The target was the ribonuclease VapC from Euryarchaeota: MFLDTSAVIELFLGTEKGKRVLESIKEEEAFISIITYAEVAMWCKREGKDFEIWRENVEKITSVVDLDPQIAYDAANITFEAKQKDKSFGIIDGIILASARSVNQRLITKDKHFEGFSDVVIL

The starting binder was an antibody Fv: VH: QVQLQQSGAEVKKPGESLKISCEASGYSFTDYWIGWVRQMPGKGLEWMGIIYPGDSDTRYSPPFQGQVTITADRSITTAYLEWSSLKASDTAMYYCAREGDFPAIGSFDPWGQGTLVTVSS VL: DIQMTQSPDSLAVSLGERATINCESSQTLQSKRVDIIDLAWYQQKPGQPPKLLISWGSFRLSGVPDRFSGSGSGTSFTLTISSLQAEDVAVYYCQQGLNDIYTFGQGTRLEIK

Backbone model:
């Protein structure tokens, strides 16, 4: 499975949804985008949380997918098509979904922007 | 800072009712499980149950099922432990504790200061 | 119903020496895919609430001294204090949280020899 930043924050907070994610991590490989590091770091600054504690611990249970030219190109295609139906769908959303596809994983998210994609599970 | 402030010590007689409180602050109350743990004098820790204040999902340890009631009031960010009829064997220290965030999921952090309940004739 | 058994019930260790506390579960706490163990260690000093030291078998919490470490796999787990300090005199508990059911070990009292 591939986790976006919203799912990772639920995991970090230990919410009911975060506990569901944790149980899934025990059964199947979990991936995150390198972009999620930036988003979680910003969230940590806003919430007074320690990003380094998060990073050290999450790296033990997830694999990071780097942004490369192919993912960037695929993200542009996804975003262009998605904006035809939802103007609020952004390039970061496209990068996340393209990254998930690059490792053949379904995307796990709280964001309803991704409704209608067959390879996305809404939490 | 995340804090759990418990109500003060209680001295009761067998058969009396009691409701003790755990007031939470410094975090989103509805997003975390809160549990209750008993420690009888000179004894170890015993998990009694937990509640998720977001939807009131409540789970009890089998020995405590039907013996106590765990509730939460979201408007004042407070969890409760209640007995309808106390026994002398209920004499113990009672802690509330929040289930931790990552990496402490499945564990308790932080803990309240404890509420001593003494039940004697 | 997961039973948690600690050993020894008490031990005395000289200052600066290594202390080892064992915990055994009636069933595995080990995840098959990732190195997550549903096991925590707590320290409780007299008149104080328990303090979480280690979660997930080996994950040291913020502010916990480096001399504390957790290890083990399957059903057998260990808390190690590499160089005992005076402030480490306490009762130590292991705890499992599998399937939102929580069970504590009976506790191990640690004293200075």
């Amino acid at each position: 499975m591939f986790l976006d930043t919203s799912a990772v924050i639920e995991l970090f907070l230990g919410t009911e949804k975060g506990k569901r994610v944790l149980e899934s991590i025990k059964e199947e490989e979990a991936f995150i985008s390198i972009i999620t590091y930036a988003e979680v770091a910003m969230w940590c600054k806003r919430e007074g949380k320690d990003f380094e504690i998060w990073r050290e611990n999450v790296e033990k249970i997830t694999s990071v997918v780097d942004l490369d030219p192919q993912i960037a190109y695929d993200a542009a295609n996804i975003t262009f098509e998605a904006k035809q139906k939802d103007k609020s769908f952004g390039i970061i959303d496209g990068i996340i979904l393209a990254s998930a596809r690059s490792v053949n994983q379904r995307l796990i998210t709280k964001d309803k922007h991704f409704e209608g994609f067959s390879d996305v599970v809404i939490l | 800072q995340v804090q759990l402030q418990q109500s003060g010590a209680e001295v009761k007689k067998p058969g009396e009712s009691l409701k003790i409180s755990c007031e939470a602050s410094g975090y989103s109350f509805t997003d975390y499980w809160i549990g209750w743990v008993r420690q009888m004098p000179g004894k170890g820790l015993e998990w009694m149950g937990i509640i998720y204040p977001g939807d009131s999902d409540t789970r009890y340890s089998p020995p405590f099922q039907g013996q106590v009631t765990i509730t939460a009031d979201r408007s004042i960010t407070t969890a409760y432990l209640e007995w309808s009829s106390l026994k002398a064997s209920d004499t113990a220290m009672y802690y509330c504790a929040r289930e931790g965030d990552f990496p402490a999921i499945g564990s308790f952090d932080p803990w309240g200061q404890g509420t001593l309940v003494t039940v004697s004739s | 119903d997961i039973q948690m058994t600690q050993s020894p019930d008490s031990l005395a260790v000289s200052l600066g020496e290594r202390a080892t506390i064992n915990c055994e579960s009636s069933q595995t706490l080990q995840s098959k895919r990732v190195d997550i163990i549903d096991l925590a260690w707590y320290q409780q000093k007299p008149g104080q609430p328990p303090k979480l030291l280690i979660s997930w078998g080996s994950f040291r919490l913020s502010g916990v001294p480096d001399r504390f470490s957790g290890s083990g796999s399957g059903t057998s787990f260990t808390l190690t204090i590499s160089s005992l300090q005076a402030e480490d005199v306490a009762v130590y508990y292991c705890q499992q949280g599998l399937n939102d059911i929580y069970t504590f070990g009976q506790g191990t009292r640690l004293e200075i020899k």

Antibody residues are labelled VH or VL and numbered sequentially along each chain; unlabelled residues belong to VapC. No binding was measured, and all structures and outcomes here are computed predictions.

The site was largely helical, formed mainly by the stretches from Leu11 to Ala30 and Lys49 to Ile61. VH Phe102, VH Ile105 and VL Trp56 covered a hydrophobic patch that included Leu11, Phe12, Leu22 and Ile61. Nearby, Lys19 formed salt bridges with VH Glu99 and VL Asp100, and Lys26 paired with VL Asp38. The starting antibody served as the reference until a better candidate replaced it.

The first candidate carried VL Ile36→Thr in CDR-L1, and the predicted outcome was a loss of binding. Isoleucine had rested against Lys26 and Ile61, whereas threonine could not be placed reliably. A smaller, more polar side chain may have covered that surface less well. Isoleucine stayed.

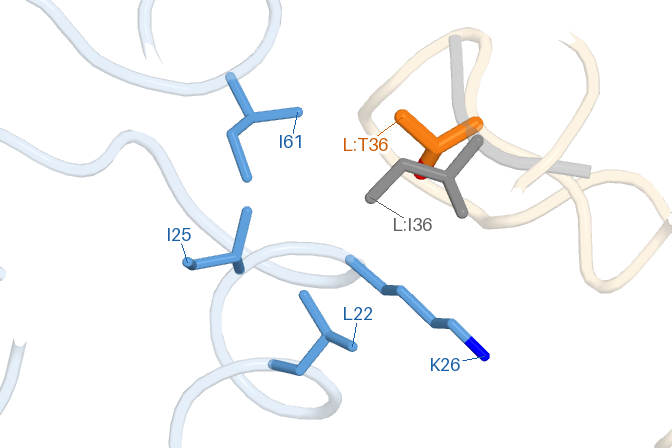
VL Ile36→Thr beside Leu22, Ile25, Lys26 and Ile61, with the old side chain gray, the new one orange and target residues blue. Here and below, any dashes link polar atoms that lie close in one sampled model; the text follows the consensus of the predictions, so the two can differ.

In simulations of the complex, the VH Tyr52→Leu candidate was predicted to bind far more favorably than the reference. Both side chains at this CDR-H2 position touched Glu16, so that contact did not explain the gain. Elsewhere, VH Trp33 met Glu16, VH Tyr32 met Thr15 and VL Val34 met Ile61, while some VL contacts with Lys26 and Lys60 lapsed. Removing the ring perhaps let neighboring loops settle closer. This candidate became the reference.

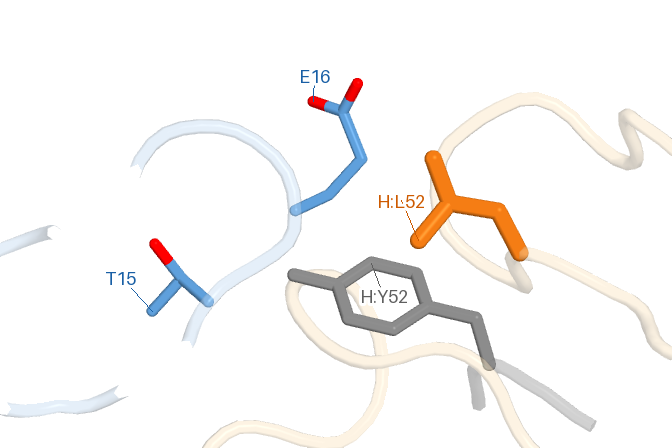
VH Tyr52→Leu beside Thr15 and Glu16.

When VL Tyr102→Lys in CDR-L3 was set against the reference, its computed binding was far inferior. Tyrosine had hydrogen-bonded to Lys19; lysine found no lasting partner, and the salt bridge from VL Asp100 to Lys19 also disappeared. A positive charge probably disturbed the acidic surroundings that accommodated Lys19. The substitution was dropped.

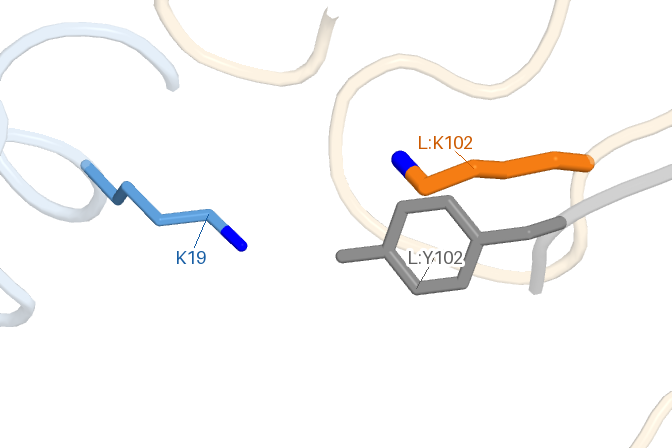
VL Tyr102→Lys shown with Lys19.

For predicted binding, combining VH Tyr32→Asp in CDR-H1 with VL Phe59→Tyr in CDR-L2 was harmful. VH Tyr32 had lain along Leu13, Gly14 and Thr15 and hydrogen-bonded to the Leu13 backbone, but aspartate only grazed that stretch. VL Tyr59 made fuller contact with Asn57 than phenylalanine had. The loss in VH may have outweighed this, although the effects could not be separated. Neither substitution was kept.

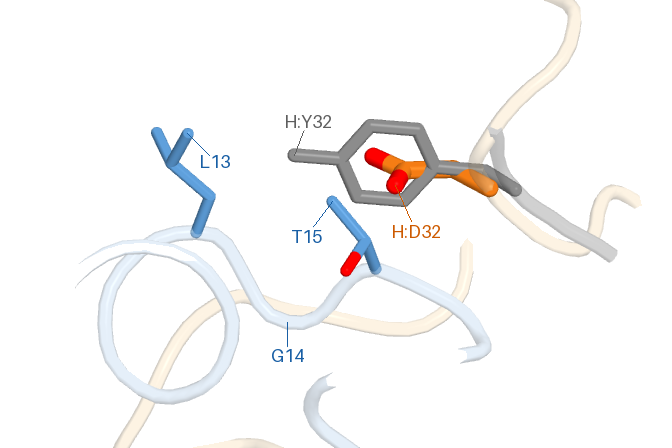
VH Tyr32→Asp alongside Leu13, Gly14 and Thr15.

With VL Arg33→Pro in CDR-L1, binding was expected to be poorer. Arginine had hydrogen-bonded to the backbone of Ile25 and Glu28 and leaned on Glu28 and Glu29, an acidic edge suited to its charge. Proline, which cannot donate hydrogen bonds, made no persistent contact, and this plausibly accounted for the decline. The reference stood.

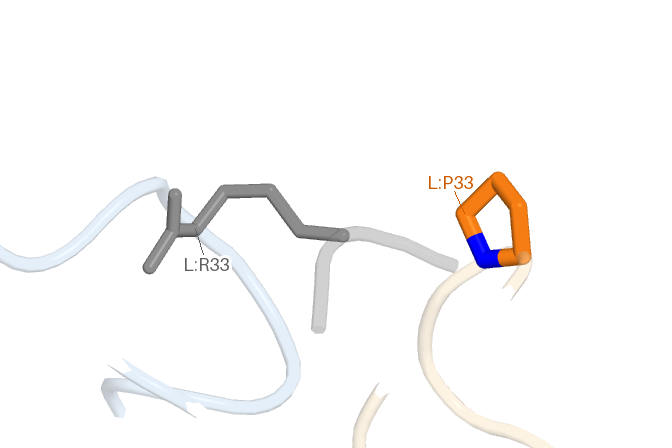
VL Arg33→Pro, with the old binder overlaid on the new pose and no target residue near enough to draw.

The modelled outcome of VL Arg33→Ser together with VL Asp38→Asn, both in CDR-L1, was weaker binding. Serine hydrogen-bonded to the backbone of Ile25, Lys26 and Glu28 but lacked arginine's contact with Glu29. Asparagine replaced the salt bridge to Lys26 with a hydrogen bond. Neutral polar groups apparently did not make up for complementary charges, though either substitution could have been responsible. Both were discarded.

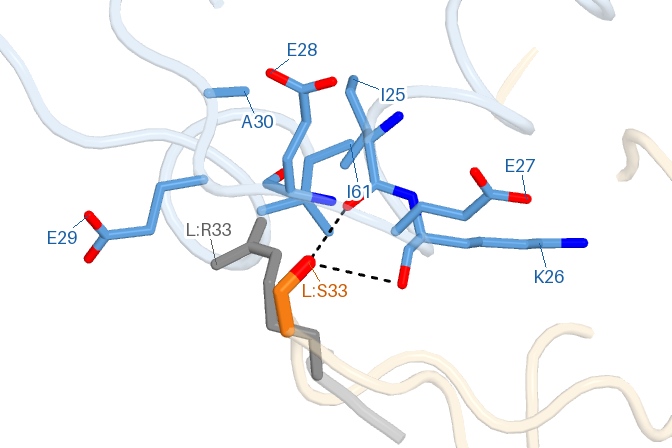
VL Arg33→Ser with the stretch from Ile25 to Ala30, and Ile61.

The candidate pairing VH Asp31→Ser in CDR-H1 with VH Ile105→Glu in CDR-H3 was predicted to bind less favorably than the reference. Serine hydrogen-bonded to Glu16 and Lys19 but gave up Thr15. Glutamate kept isoleucine's contact with Leu22, left Gly14 and Lys19, and formed a salt bridge with Lys26. The antibody also shifted, and VH Tyr32 no longer lay against Leu13, Gly14 and Thr15. A charge on the hydrophobic patch may have driven that movement, but it was not tested alone. The pair was not carried forward.

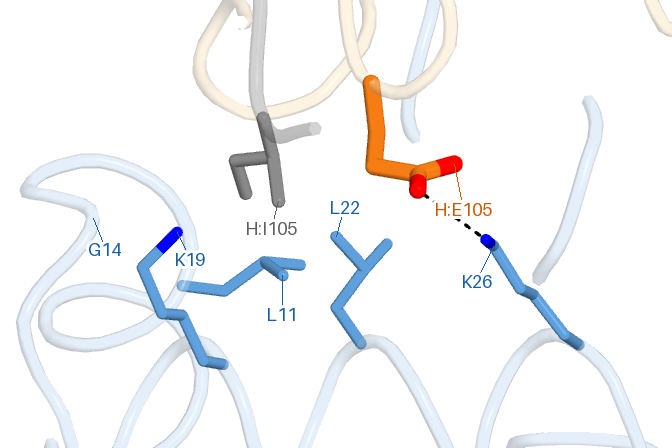
VH Ile105→Glu among Leu11, Gly14, Lys19, Leu22 and Lys26.

Compared with the reference, VL Asp38→Ala gave markedly inferior predicted binding. The salt bridge to Lys26 vanished, alanine offered no stable contact in its place, and no other contacts changed. This pointed to the charge pair itself as important, and aspartate was retained.

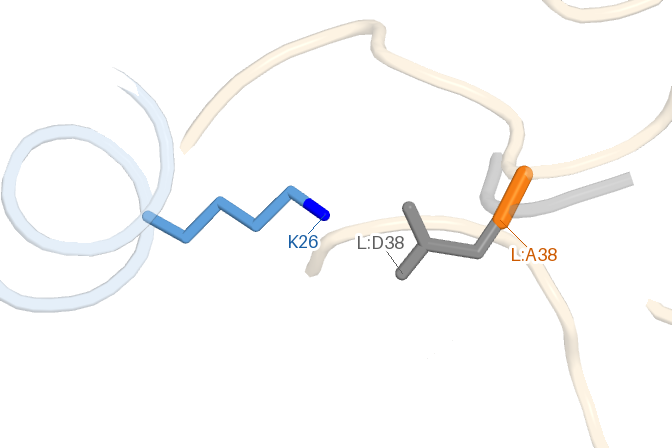
VL Asp38→Ala shown with Lys26.

For computed binding, VL Tyr102→Arg was very harmful. The hydrogen bond to Lys19 gave way to a positive charge close to that lysine. Together with the earlier lysine candidate, this suggested that the position tolerated cations poorly. Tyrosine remained.

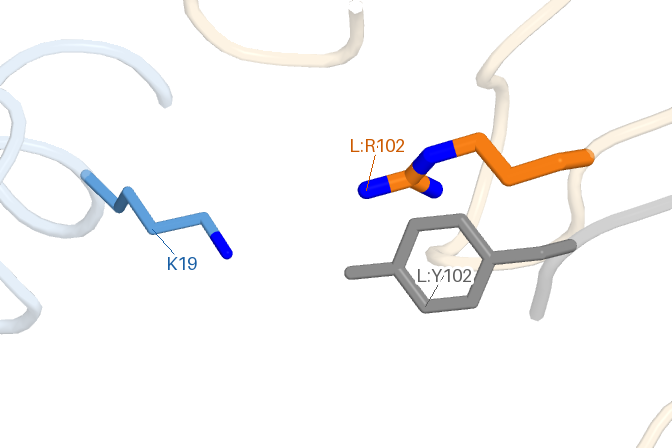
VL Tyr102→Arg shown with Lys19.

With VH Tyr32→Asn in CDR-H1 and VH Asp101→Glu in CDR-H3, binding was expected to be better. Asparagine kept only the Thr15 contact. Aspartate had merely brushed the stretch from Phe12 to Gly14, whereas glutamate, longer by a methylene, lay against Leu13 and reached Lys49 for a salt bridge. VH Trp33 also gained contact with Lys19, while VL Tyr102 lost its hydrogen bond there. The added reach plausibly helped, but this candidate alone could not apportion the credit. Both substitutions entered the reference.

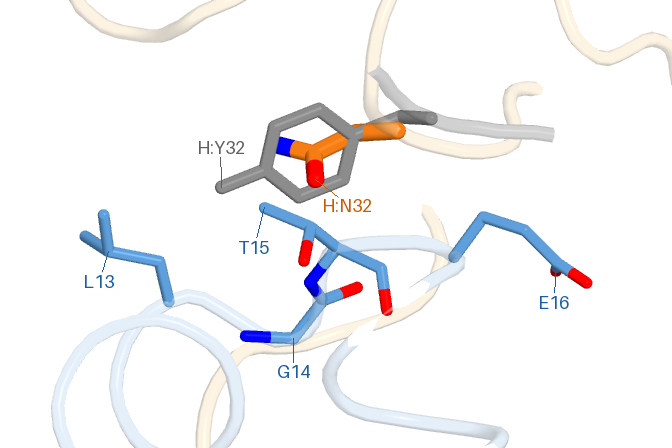
VH Tyr32→Asn alongside Leu13, Gly14, Thr15 and Glu16.

The predicted outcome of VL Val34→Ile in CDR-L1 with VL Phe59→Thr in CDR-L2 was a gain in binding. In the reference, valine touched only Lys26; the larger isoleucine reached Ile25 and Ile61 as well. Threonine traded the ring's contacts with Asn57 and Lys60 for a hydrogen bond to Lys60. In addition, VH Pro103 met Ile53 and VH Ile105 met Leu11. Fuller hydrophobic coverage, a polar partner for Lys60, or both may have contributed, and the pair was adopted.

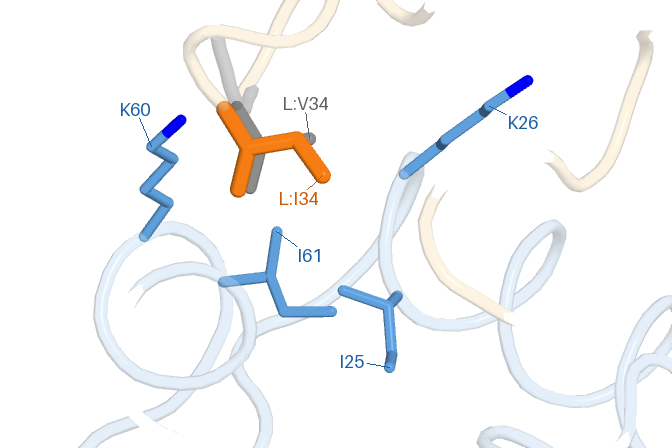
VL Val34→Ile among Ile25, Lys26, Lys60 and Ile61.

In the simulated complex, the VH Asn32→Leu candidate was predicted to bind far less favorably than the reference. Leucine kept the Thr15 contact and added Gly14, so the contacts alone did not explain the drop. One possibility is that this loop's backbone favored a compact side chain able to form hydrogen bonds. Asparagine stayed.

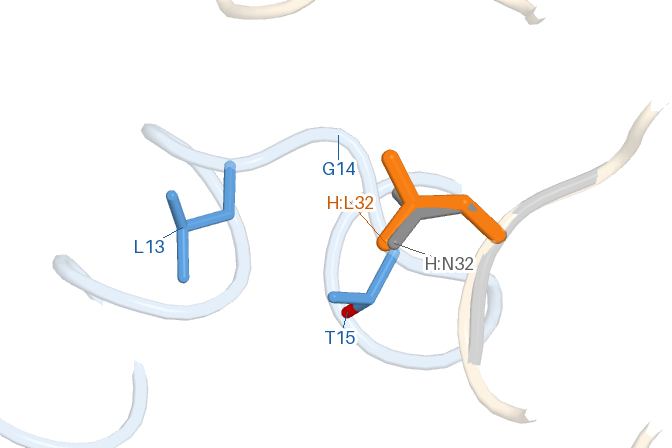
VH Asn32→Leu alongside Leu13, Gly14 and Thr15.

The reversion VH Asn32→Tyr was set against the reference, and its modelled binding was far inferior. Tyrosine regained its hydrogen bond to the Leu13 backbone and its contacts along the loop. However, VH Trp33 lost its hydrogen bond to Glu16 and its contact with Lys19, and VH Ile105 left Leu11. The bulky ring seemed to gain contacts at its neighbors' expense. Asparagine was kept, having now been favored over tyrosine in a direct comparison on this background.

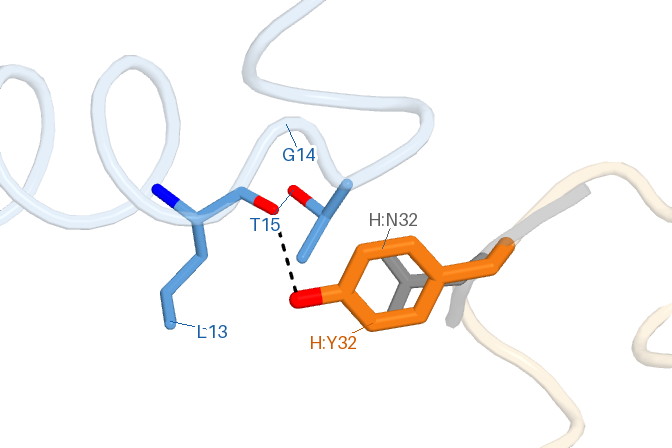
VH Asn32→Tyr alongside Leu13, Gly14 and Thr15.

For predicted binding, VH Pro103→Val in CDR-H3 was beneficial. Valine held on to Asn57 and lost Ile53, but the adjacent VH Phe102 gained a backbone-to-backbone hydrogen bond with Leu11. VL Trp56 exchanged Leu22 for Asn57 and Lys60, while VH Trp33 left Lys19 and VH Ile105 left Leu11. Releasing proline's backbone constraint may have let the loop seat better. The substitution was kept.

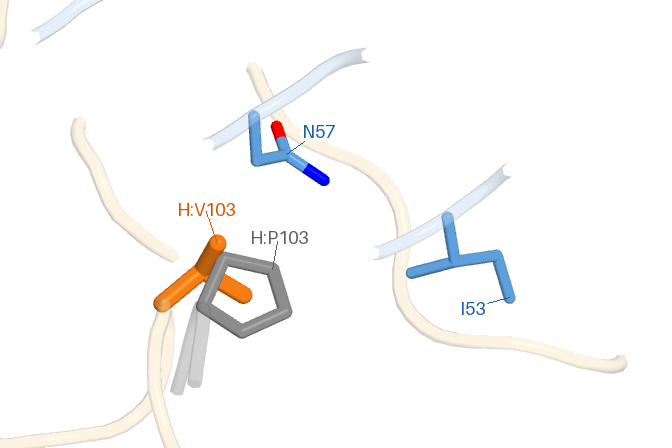
VH Pro103→Val beside Ile53 and Asn57.

That candidate was the best overall and was predicted to bind far better than the starting antibody, with a confidently modelled interface. It carried Tyr32→Asn, Tyr52→Leu, Asp101→Glu and Pro103→Val in VH, and Val34→Ile and Phe59→Thr in VL.

Its sequence was: VH: QVQLQQSGAEVKKPGESLKISCEASGYSFTDNWIGWVRQMPGKGLEWMGIILPGDSDTRYSPPFQGQVTITADRSITTAYLEWSSLKASDTAMYYCAREGEFVAIGSFDPWGQGTLVTVSS VL: DIQMTQSPDSLAVSLGERATINCESSQTLQSKRIDIIDLAWYQQKPGQPPKLLISWGSTRLSGVPDRFSGSGSGTSFTLTISSLQAEDVAVYYCQQGLNDIYTFGQGTRLEIK

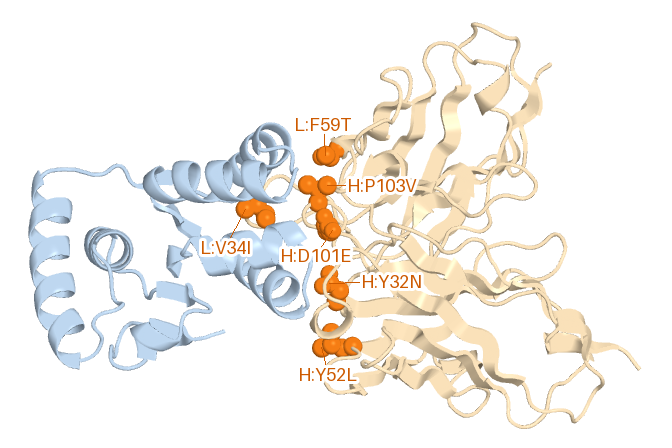
The final complex, with VapC pale blue, the antibody pale orange and side chains that differ from the start as orange spheres.

Overall, the predictions favored a hydrophobic center bordered by complementary charges. VH Phe102, VH Ile105, VL Ile34 and VL Trp56 covered the nonpolar surface. Lys26 called for an acidic partner at VL 38, while Lys19 was held by VH Glu99, VL Asp100 and the neutral VL Tyr102. VL Arg33 suited the backbone and acidic edge around Glu28. VH Glu101 facing Lys49 and VL Thr59 facing Lys60 also fitted, although, like VL Ile34, they were tested only in pairs.

The predictions also favored leucine over tyrosine at VH 52, valine over proline at VH 103, and a compact, neutral amide at VH 32, which in the final model hydrogen-bonded to the backbone of Leu13 and Gly14. They argued against a cation at VL 102, removal of the acid at VL 38, proline at VL 33, threonine at VL 36, leucine or tyrosine at VH 32 and, less certainly, an acid at VH 32 or VH 105.